Shaping a minibinder against a DUF4142 protein

The starting design is a 93-residue minibinder that lays its second and third helices against a mostly helical patch of a DUF4142 domain-containing protein from Burkholderiales.

Target: MGELAGADKDFLENAAQSGHFEIEGSKLALEKSGNADVKTFAQKMIDEHGKVGAALATLAKQKGYDAPSGPSLMQQAKLKTLDMSDDGFDKRYAEMVGVTAHEDAVTLFRKASEEAKDPDVKAFAAKTLPALKEHLTASRALQSKVGGGK

Starting design: DVEEEAEEEVREFLEEQEEEMEEEIEEDVDADDEDLFLMRLFLRLTKRYQEMVERKESEEAREFLESNEEEFLEEMFEVYLRLKKRYRRLKRR

A model of the two together, with the target as the first chain:
């Protein structure tokens, strides 16, 4: 009851890192993209993942866990590759930060919404999941617009 | 010393990966998407590094490497930059 289960801690860690990745990747998009649809999506990602991240950090702190303040090592590597992109930036952003990252996030949050042991963690995942599904739908639409469509 | 040994292992790992990837570049210099190809090499390098760290039996070595992962990521990025330069030189031959 008073101790955070290992799987719940792993969820909070991965969720925090994913949110930071979305924010940092979207900041790059605001800097580098000249495409209005990309910039609109990126600003939405910064705003909404900022709110989710703040709520997650507060919840984690209440459970005695200081969530990561930045992306994971692999996410940092992906950001470096994105920052080095030239003509292909918009397509890579939509695929990497948009679609793939949100597919992973939906999977992560769905599992926690069903399996988390701490009821506050479980509720947080369930509350956040609809927004992530909306983000995934928007990212697929963006991907189609920038020429990477399915 | 544990930290010195860990650093030497990273150095050896990077040298081995760079040599292997140089050979891969020579075999695939005409890739349709240069950026995608090089991105995949860098991400694979980073993943292999992460796996090496996760397999360290010494908790002290693992903690040292994890505490300095941004520095080692920069070293991996320097490898990527050298591979990119080599790729472009070979493509122009």
């Amino acid at each position: 009851m008073g101790e955070l289960a290992g799987a719940d801690k792993d969820f909070l860690e991965n969720a925090a890192q994913s949110g930071h990745f979305e924010i940092e990747g979207s900041k790059l998009a605001l800097e580098k993209s000249g495409n209005a649809d990309v910039k609109t999506f990126a600003q939405k990602m910064i705003d909404e993942h900022g709110k989710v991240g703040a709520a997650l950090a507060t919840l984690a702190k209440q459970k005695g866990y200081d969530a990561p303040s930045g992306p994971s090592l692999m996410q940092q590597a992906k950001l470096k590759t994105l920052d080095m992109s030239d003509d292909g930036f918009d397509k890579r952003y939509a695929e990497m930060v948009g679609v793939t990252a949100h597919e992973d996030a939906v999977t992560l949050f769905r599992k926690a919404s069903e399996e988390a042991k701490d009821p506050d963690v479980k509720a947080f995942a369930a509350k956040t999941l609809p927004a992530l599904k909306e983000h995934l739908t928007a990212s697929r639409a963006l991907q189609s617009k920038v020429g990477g469509g399915k | 010393d544990v930290e010195e040994e860990a650093e030497e292992e990273v150095r050896e790992f990077l040298e081995e990966q760079e040599e292997e990837m140089e050979e891969e570049i020579e075999e695939d210099v005409d890739a349709d998407d240069e950026d995608l190809f090089l991105m995949r090499l860098f991400l694979r390098l980073t993943k292999r590094y992460q796996e090496m760290v996760e397999r360290k039996e010494s908790e002290e070595a693992r903690e040292f490497l994890e505490s300095n992962e941004e520095e080692f990521l920069e070293e991996m990025f320097e490898v990527y930059l050298r591979l990119k330069k080599r790729y472009r030189r070979l493509k122009r031959r």

The binder's second helix covers target Leu73, Met74, Ala77, Lys78 and Thr81, while its third runs from target Leu73 to Met84. Salt bridges join binder Asp33 to target Arg92 and binder Glu74 to target Lys80. Both chains have a Leu73, so target residues are always marked as such; all others are the binder's.

All structures and outcomes here are computed predictions, not measurements. Each step alters the running best, initially the starting design.

1. What is the effect on binding of valine in place of Phe77, leucine in place of Tyr80 and glutamine in place of Lys84? Result: strongly negative, with no reliable complex predicted. Of these residues, only Phe77 has substantial contact, against target Lys80 and Met84. Valine may be too short to replace its ring.

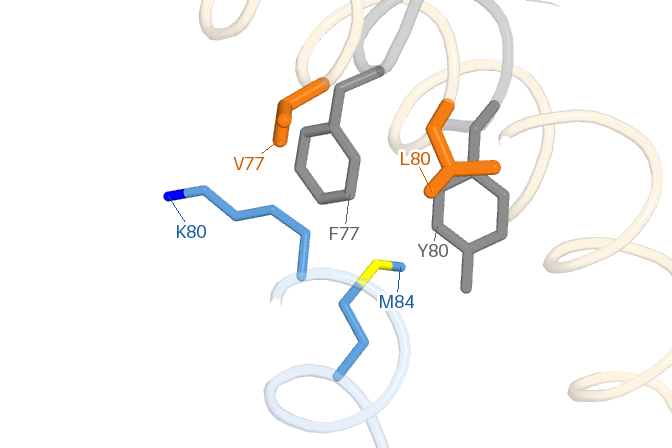
Valine at 77 and leucine at 80 near target Lys80 and Met84, with old side chains gray, new ones orange and target residues blue. Dashes in these pictures mark polar contacts in a single prediction; some don't hold up in repeat predictions, and the text doesn't count them.

2. Would glutamate in place of Asp35, asparagine in place of Met39 and leucine in place of Lys47 hurt binding? Result: yes, it is predicted to hurt badly, leaving the binder's placement uncertain. Met39 lies against target Thr81 and Arg92, and Lys47 against target Met74. Either contact may suffer, but the cause is unresolved.

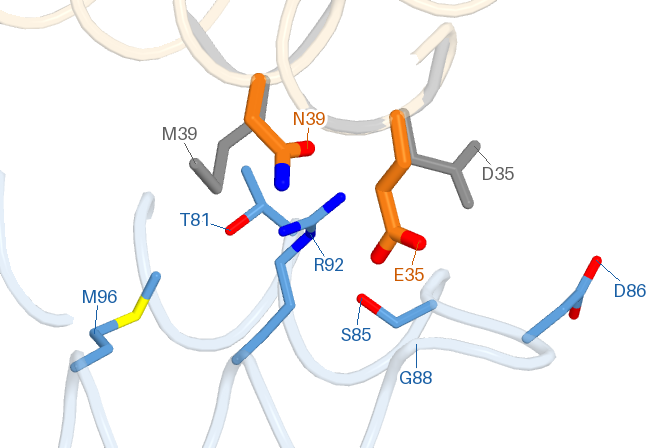
Asparagine at 39 and glutamate at 35, overlaid on the earlier pose near target Thr81, Ser85 and Arg92.

3. Is a variant with leucine in place of Asp35, methionine in place of Leu43 and phenylalanine in place of Leu73 worse than the running best? Result: yes, far worse in prediction, with no dependable docking. Leu43 meets target Met74, Ala77 and Lys78; binder Leu73 nestles among target Leu73, Gln76, Ala77 and Lys80. A rigid ring might crowd that space.

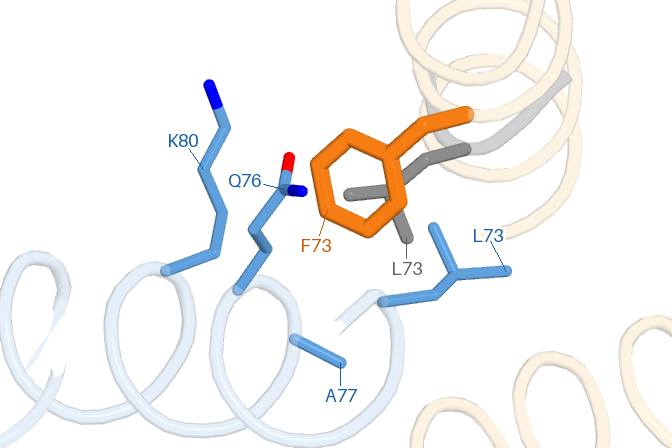
Phenylalanine at binder position 73 with target Leu73, Gln76, Ala77 and Lys80.

4. With valine in place of Met39, isoleucine in place of Leu43 and valine in place of Tyr49, is binding tighter, looser or the same? Result: predicted to be much looser, without a trustworthy arrangement. All three original residues touch the target, Tyr49 at target Leu73. Shortening two together may remove too much contact.

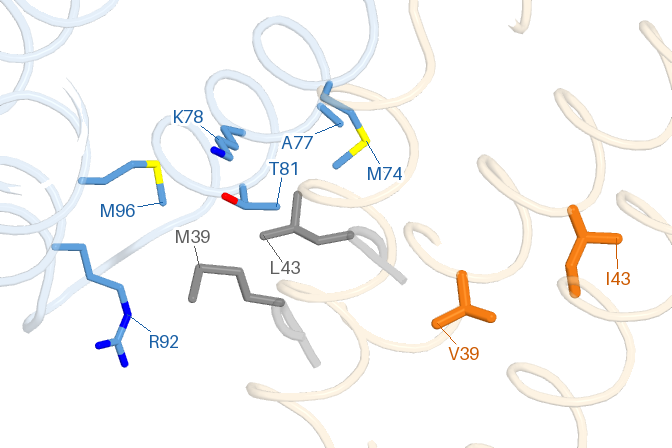
Isoleucine at 43 and valine at 39, overlaid on the earlier pose near target Met74, Ala77, Thr81 and Arg92.

5. Given leucine in place of Met39, isoleucine in place of Leu43 and phenylalanine in place of Tyr80, would binding suffer? Result: yes, it is expected to weaken. Positions 39 and 43 keep their partners, and Phe80 newly reaches target Met84, so the contacts do not explain the decline.

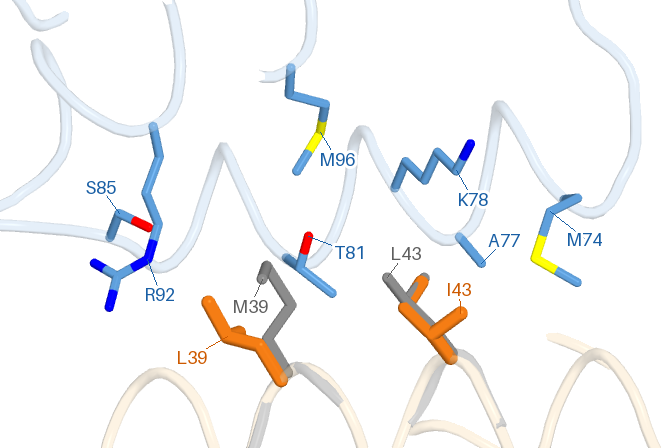
Isoleucine at 43 and leucine at 39 with target Met74, Ala77, Lys78, Thr81 and Arg92.

6. What effect do leucine in place of Met52, valine in place of Lys56 and arginine in place of Lys84 have? Result: neutral for predicted binding, so none is kept. Positions 52 and 56 have no lasting target contact before or after, and arginine only grazes target Met84, as lysine does.

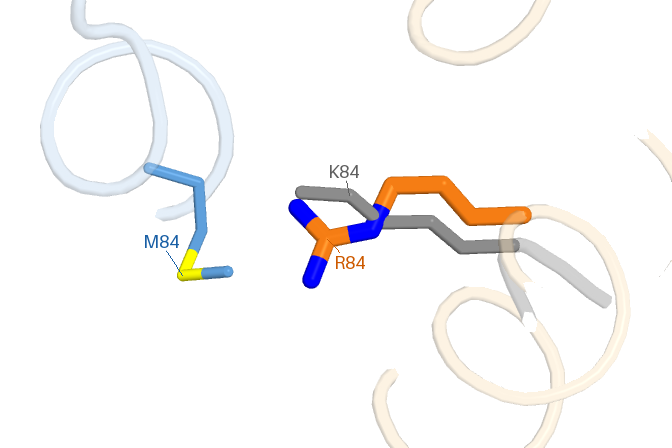
Arginine at binder position 84 beside target Met84.

7. Would tryptophan in place of Gln50, asparagine in place of Glu70 and phenylalanine in place of Lys84 hurt? Result: yes, severely in prediction, and the complex becomes uncertain. The originals only skim the target: Gln50 at its Leu73 and Met74, Glu70 at its Gln76, Lys84 at its Met84. Perhaps these margins lack room for bulky rings.

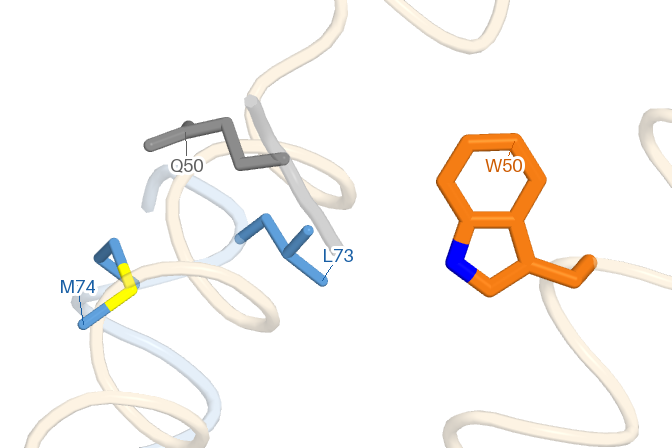
Tryptophan at 50, overlaid on the earlier pose beside target Leu73 and Met74.

8. Is a variant with threonine in place of Met39, isoleucine in place of Leu43 and valine in place of Thr46 worse than the running best? Result: no, their predicted binding is comparable, and the starting design stays. Thr39 keeps target Thr81 but loses target Arg92, Ile43 retains only target Met74, and Phe42 lets go of target Lys80. Val46 preserves contact with target Leu73, Met74 and Ala77, and its greasier side chain may offset those losses.

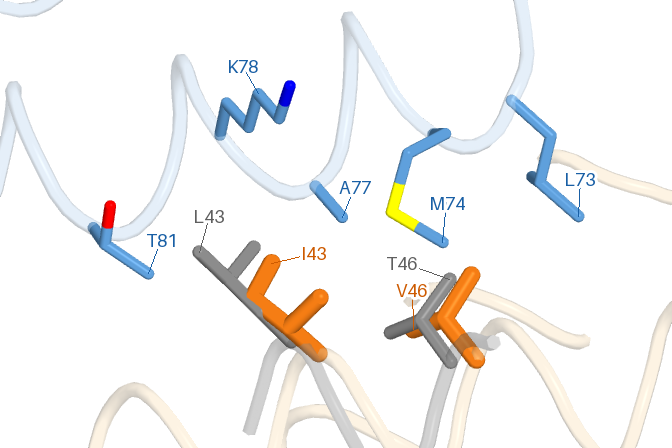
Valine at 46 and isoleucine at 43 with target Leu73, Met74, Ala77 and Lys78.

9. Do leucine in place of Thr46, tyrosine in place of Leu73 and methionine in place of Phe77 make binding tighter, looser or the same? Result: far looser by prediction, with no credible placement. Thr46 and binder Leu73 both lie over the small target Ala77, where the helices approach closely. Enlarging them could push the chains apart, though losing the Phe77 ring may also matter.

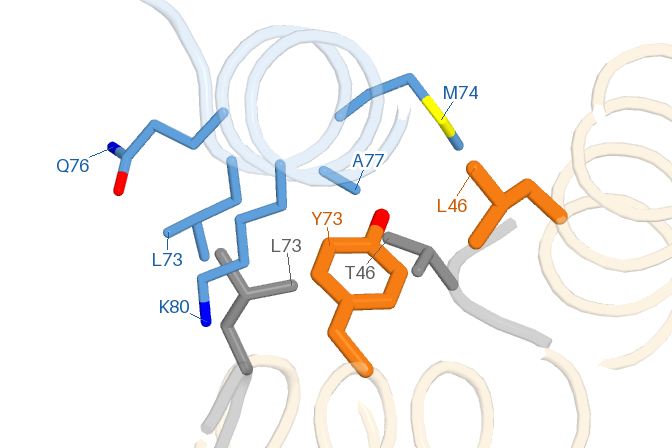
Tyrosine at binder position 73 and leucine at 46 with target Leu73, Met74, Gln76, Ala77 and Lys80.

10. With valine in place of Thr46, phenylalanine in place of Lys47 and arginine in place of Lys84, would binding suffer? Result: no, predicted binding improves, and this becomes the running best. Valine swaps threonine's hydroxyl for a methyl, plausibly suiting the nonpolar target Leu73, Met74 and Ala77 that it still touches. Phe47 meets target Met74 more lightly than lysine does, and Arg84 only brushes target Met84. No single substitution can take the credit.

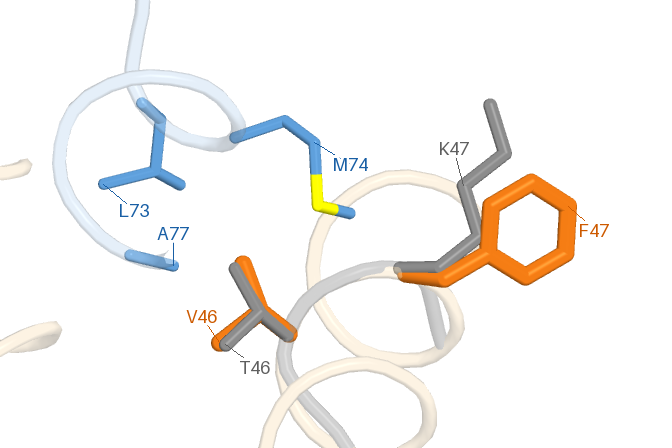
Valine at 46 and phenylalanine at 47 with target Leu73, Met74 and Ala77.

11. What is the effect of tryptophan in place of Tyr49, valine in place of Leu73 and phenylalanine in place of Arg84? Result: strongly negative for modelled binding. Trp49 still meets target Leu73, but Phe84 has no lasting contact. Val73 keeps target Leu73 and Lys80 while losing target Gln76 and Ala77, suggesting that it underfills the centre.

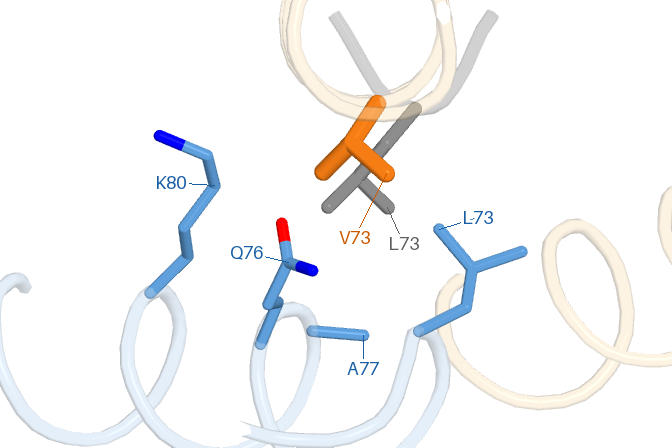
Valine at binder position 73 with target Leu73, Gln76, Ala77 and Lys80.

12. Would glycine in place of Leu36, methionine in place of Leu38 and phenylalanine in place of Tyr49 hurt? Result: no, it is predicted to help, and all three join the running best. Phe49 stays against target Leu73 without tyrosine's hydroxyl, position 36 remains marginal to target Arg92, and position 38 still has no steady partner. The unchanged Glu70 now rests against target Gln76 and hydrogen-bonds to it, which may reflect a small shift in seating.

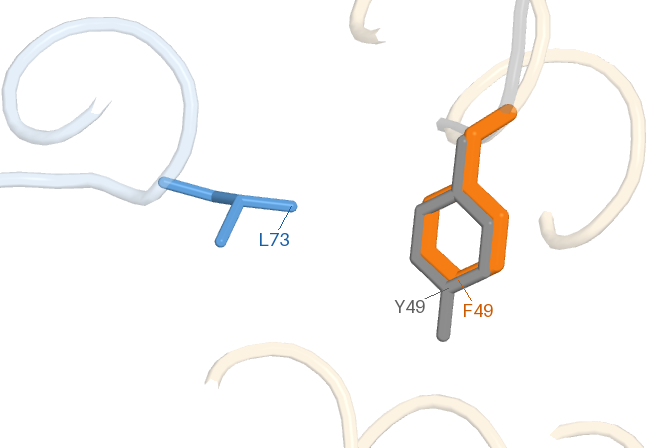
Phenylalanine at 49 beside target Leu73.

13. Is a variant with serine in place of Asp35, aspartate in place of Glu74 and lysine in place of Arg84 worse than the running best? Result: yes, worse in prediction. Asp74 keeps the salt bridge to target Lys80, and the other two positions remain marginal. The shorter acid might strain the bridge, but the contacts show no clear cause.

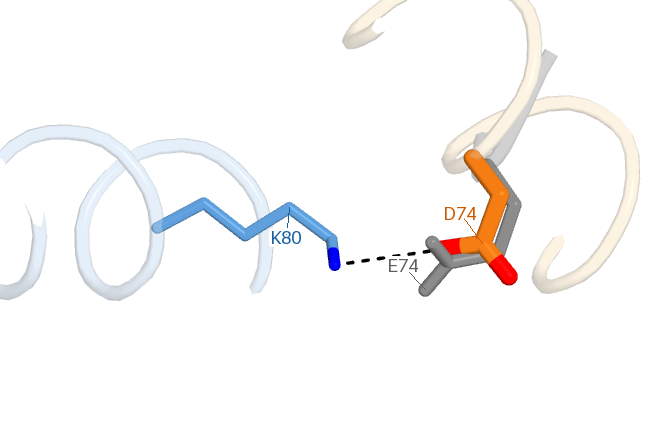
Aspartate at binder position 74 beside target Lys80.

14. Tighter, looser or the same, with glutamate in place of Asp33, aspartate in place of Glu70 and alanine in place of Leu73? Result: predicted to be much looser, with no reliable docking. Alanine probably leaves a central hollow, while changing the acids' lengths could disturb their links to target Arg92 and Gln76.

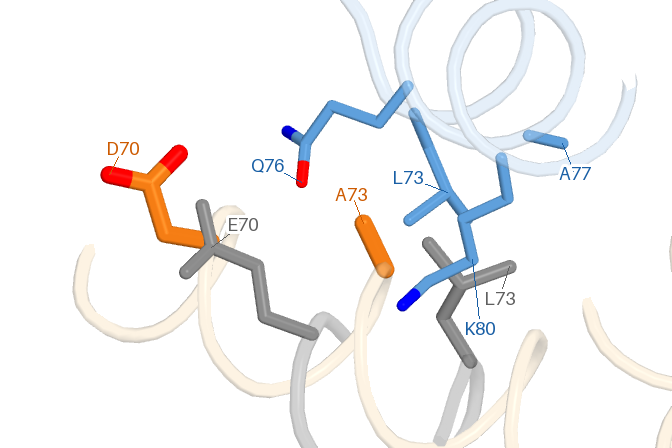
Aspartate at 70 and alanine at binder position 73, overlaid on the earlier pose near target Leu73, Gln76, Ala77 and Lys80.

15. Given valine in place of Ile25, methionine in place of Phe42 and isoleucine in place of Leu43, would binding suffer? Result: no, it is expected to hold steady, and the running best stays. Position 25 remains outside the interface. Met42 keeps target Ala77 and Thr81 but loses target Lys80, and Ile43 loses target Ala77. New contacts, from Asp35 to target Ser85 and from Tyr80 to target Thr81 and Met84, may compensate.

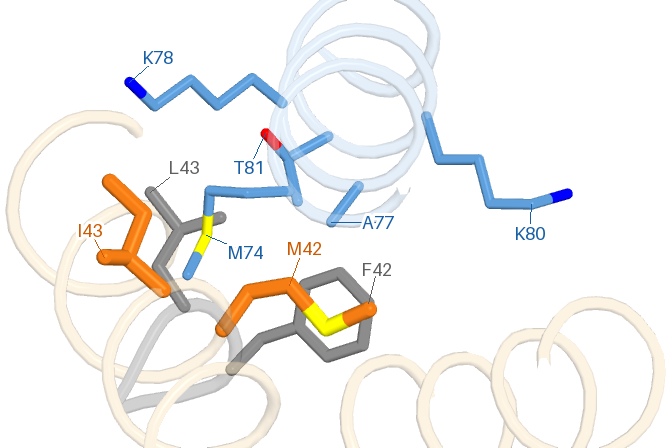
Isoleucine at 43 and methionine at 42 with target Met74, Ala77, Lys78, Lys80 and Thr81.

16. What do phenylalanine in place of Glu69, alanine in place of Glu74 and tryptophan in place of Phe77 do to binding? Result: the predicted effect is strongly negative. Phe69 touches target Gln76 as well as target Leu73, and Trp77 keeps target Lys80 and Met84. However, Ala74 cannot form the salt bridge, Phe49 leaves target Leu73, and Glu70 loses target Gln76. Those losses probably outweigh the added aromatic surface.

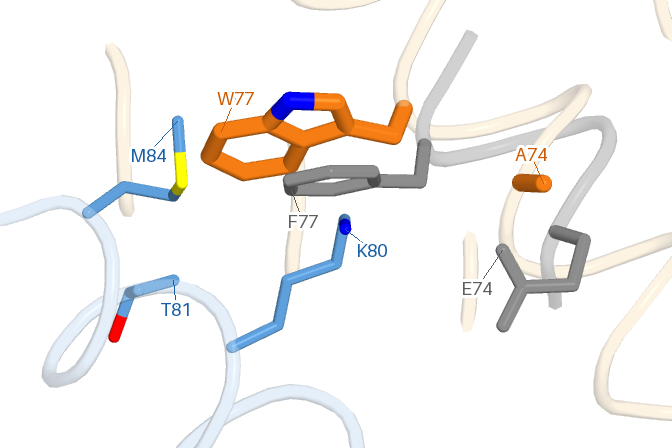
Tryptophan at 77 and alanine at binder position 74 with target Lys80, Thr81 and Met84.

The best design overall comes from step 12 and carries Gly36, Met38, Val46, Phe47, Phe49 and Arg84. Its interface is confidently modelled, and it is predicted to bind better than the starting design.

Final design: DVEEEAEEEVREFLEEQEEEMEEEIEEDVDADDEDGFMMRLFLRLVFRFQEMVERKESEEAREFLESNEEEFLEEMFEVYLRLRKRYRRLKRR

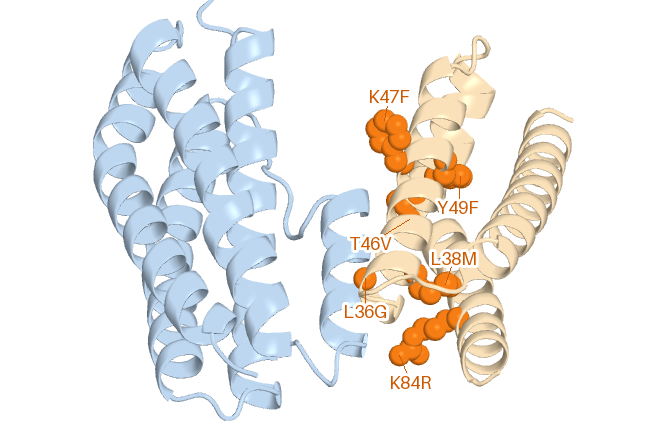
The final complex, with the target pale blue, the binder pale orange and side chains that differ from the start as orange spheres.

What does this target want? Since substitutions come in groups, individual preferences are inferences. The predictions favor a closely fitted nonpolar centre: valine at 46 and leucine at binder position 73 over target Leu73 and Ala77, phenylalanine at 49 beside target Leu73, and phenylalanine at 77 against target Lys80 and Met84. Met39, Phe42 and Leu43 extend that surface, though some combinations of replacements there are tolerated.

Around the centre, the predictions favor acids of the original lengths: Asp33 for target Arg92, Glu70 for target Gln76 and Glu74 for target Lys80. They argue against resizing binder Leu73, replacing Phe77, removing the charge at 74, or adding large rings simply to gain contact.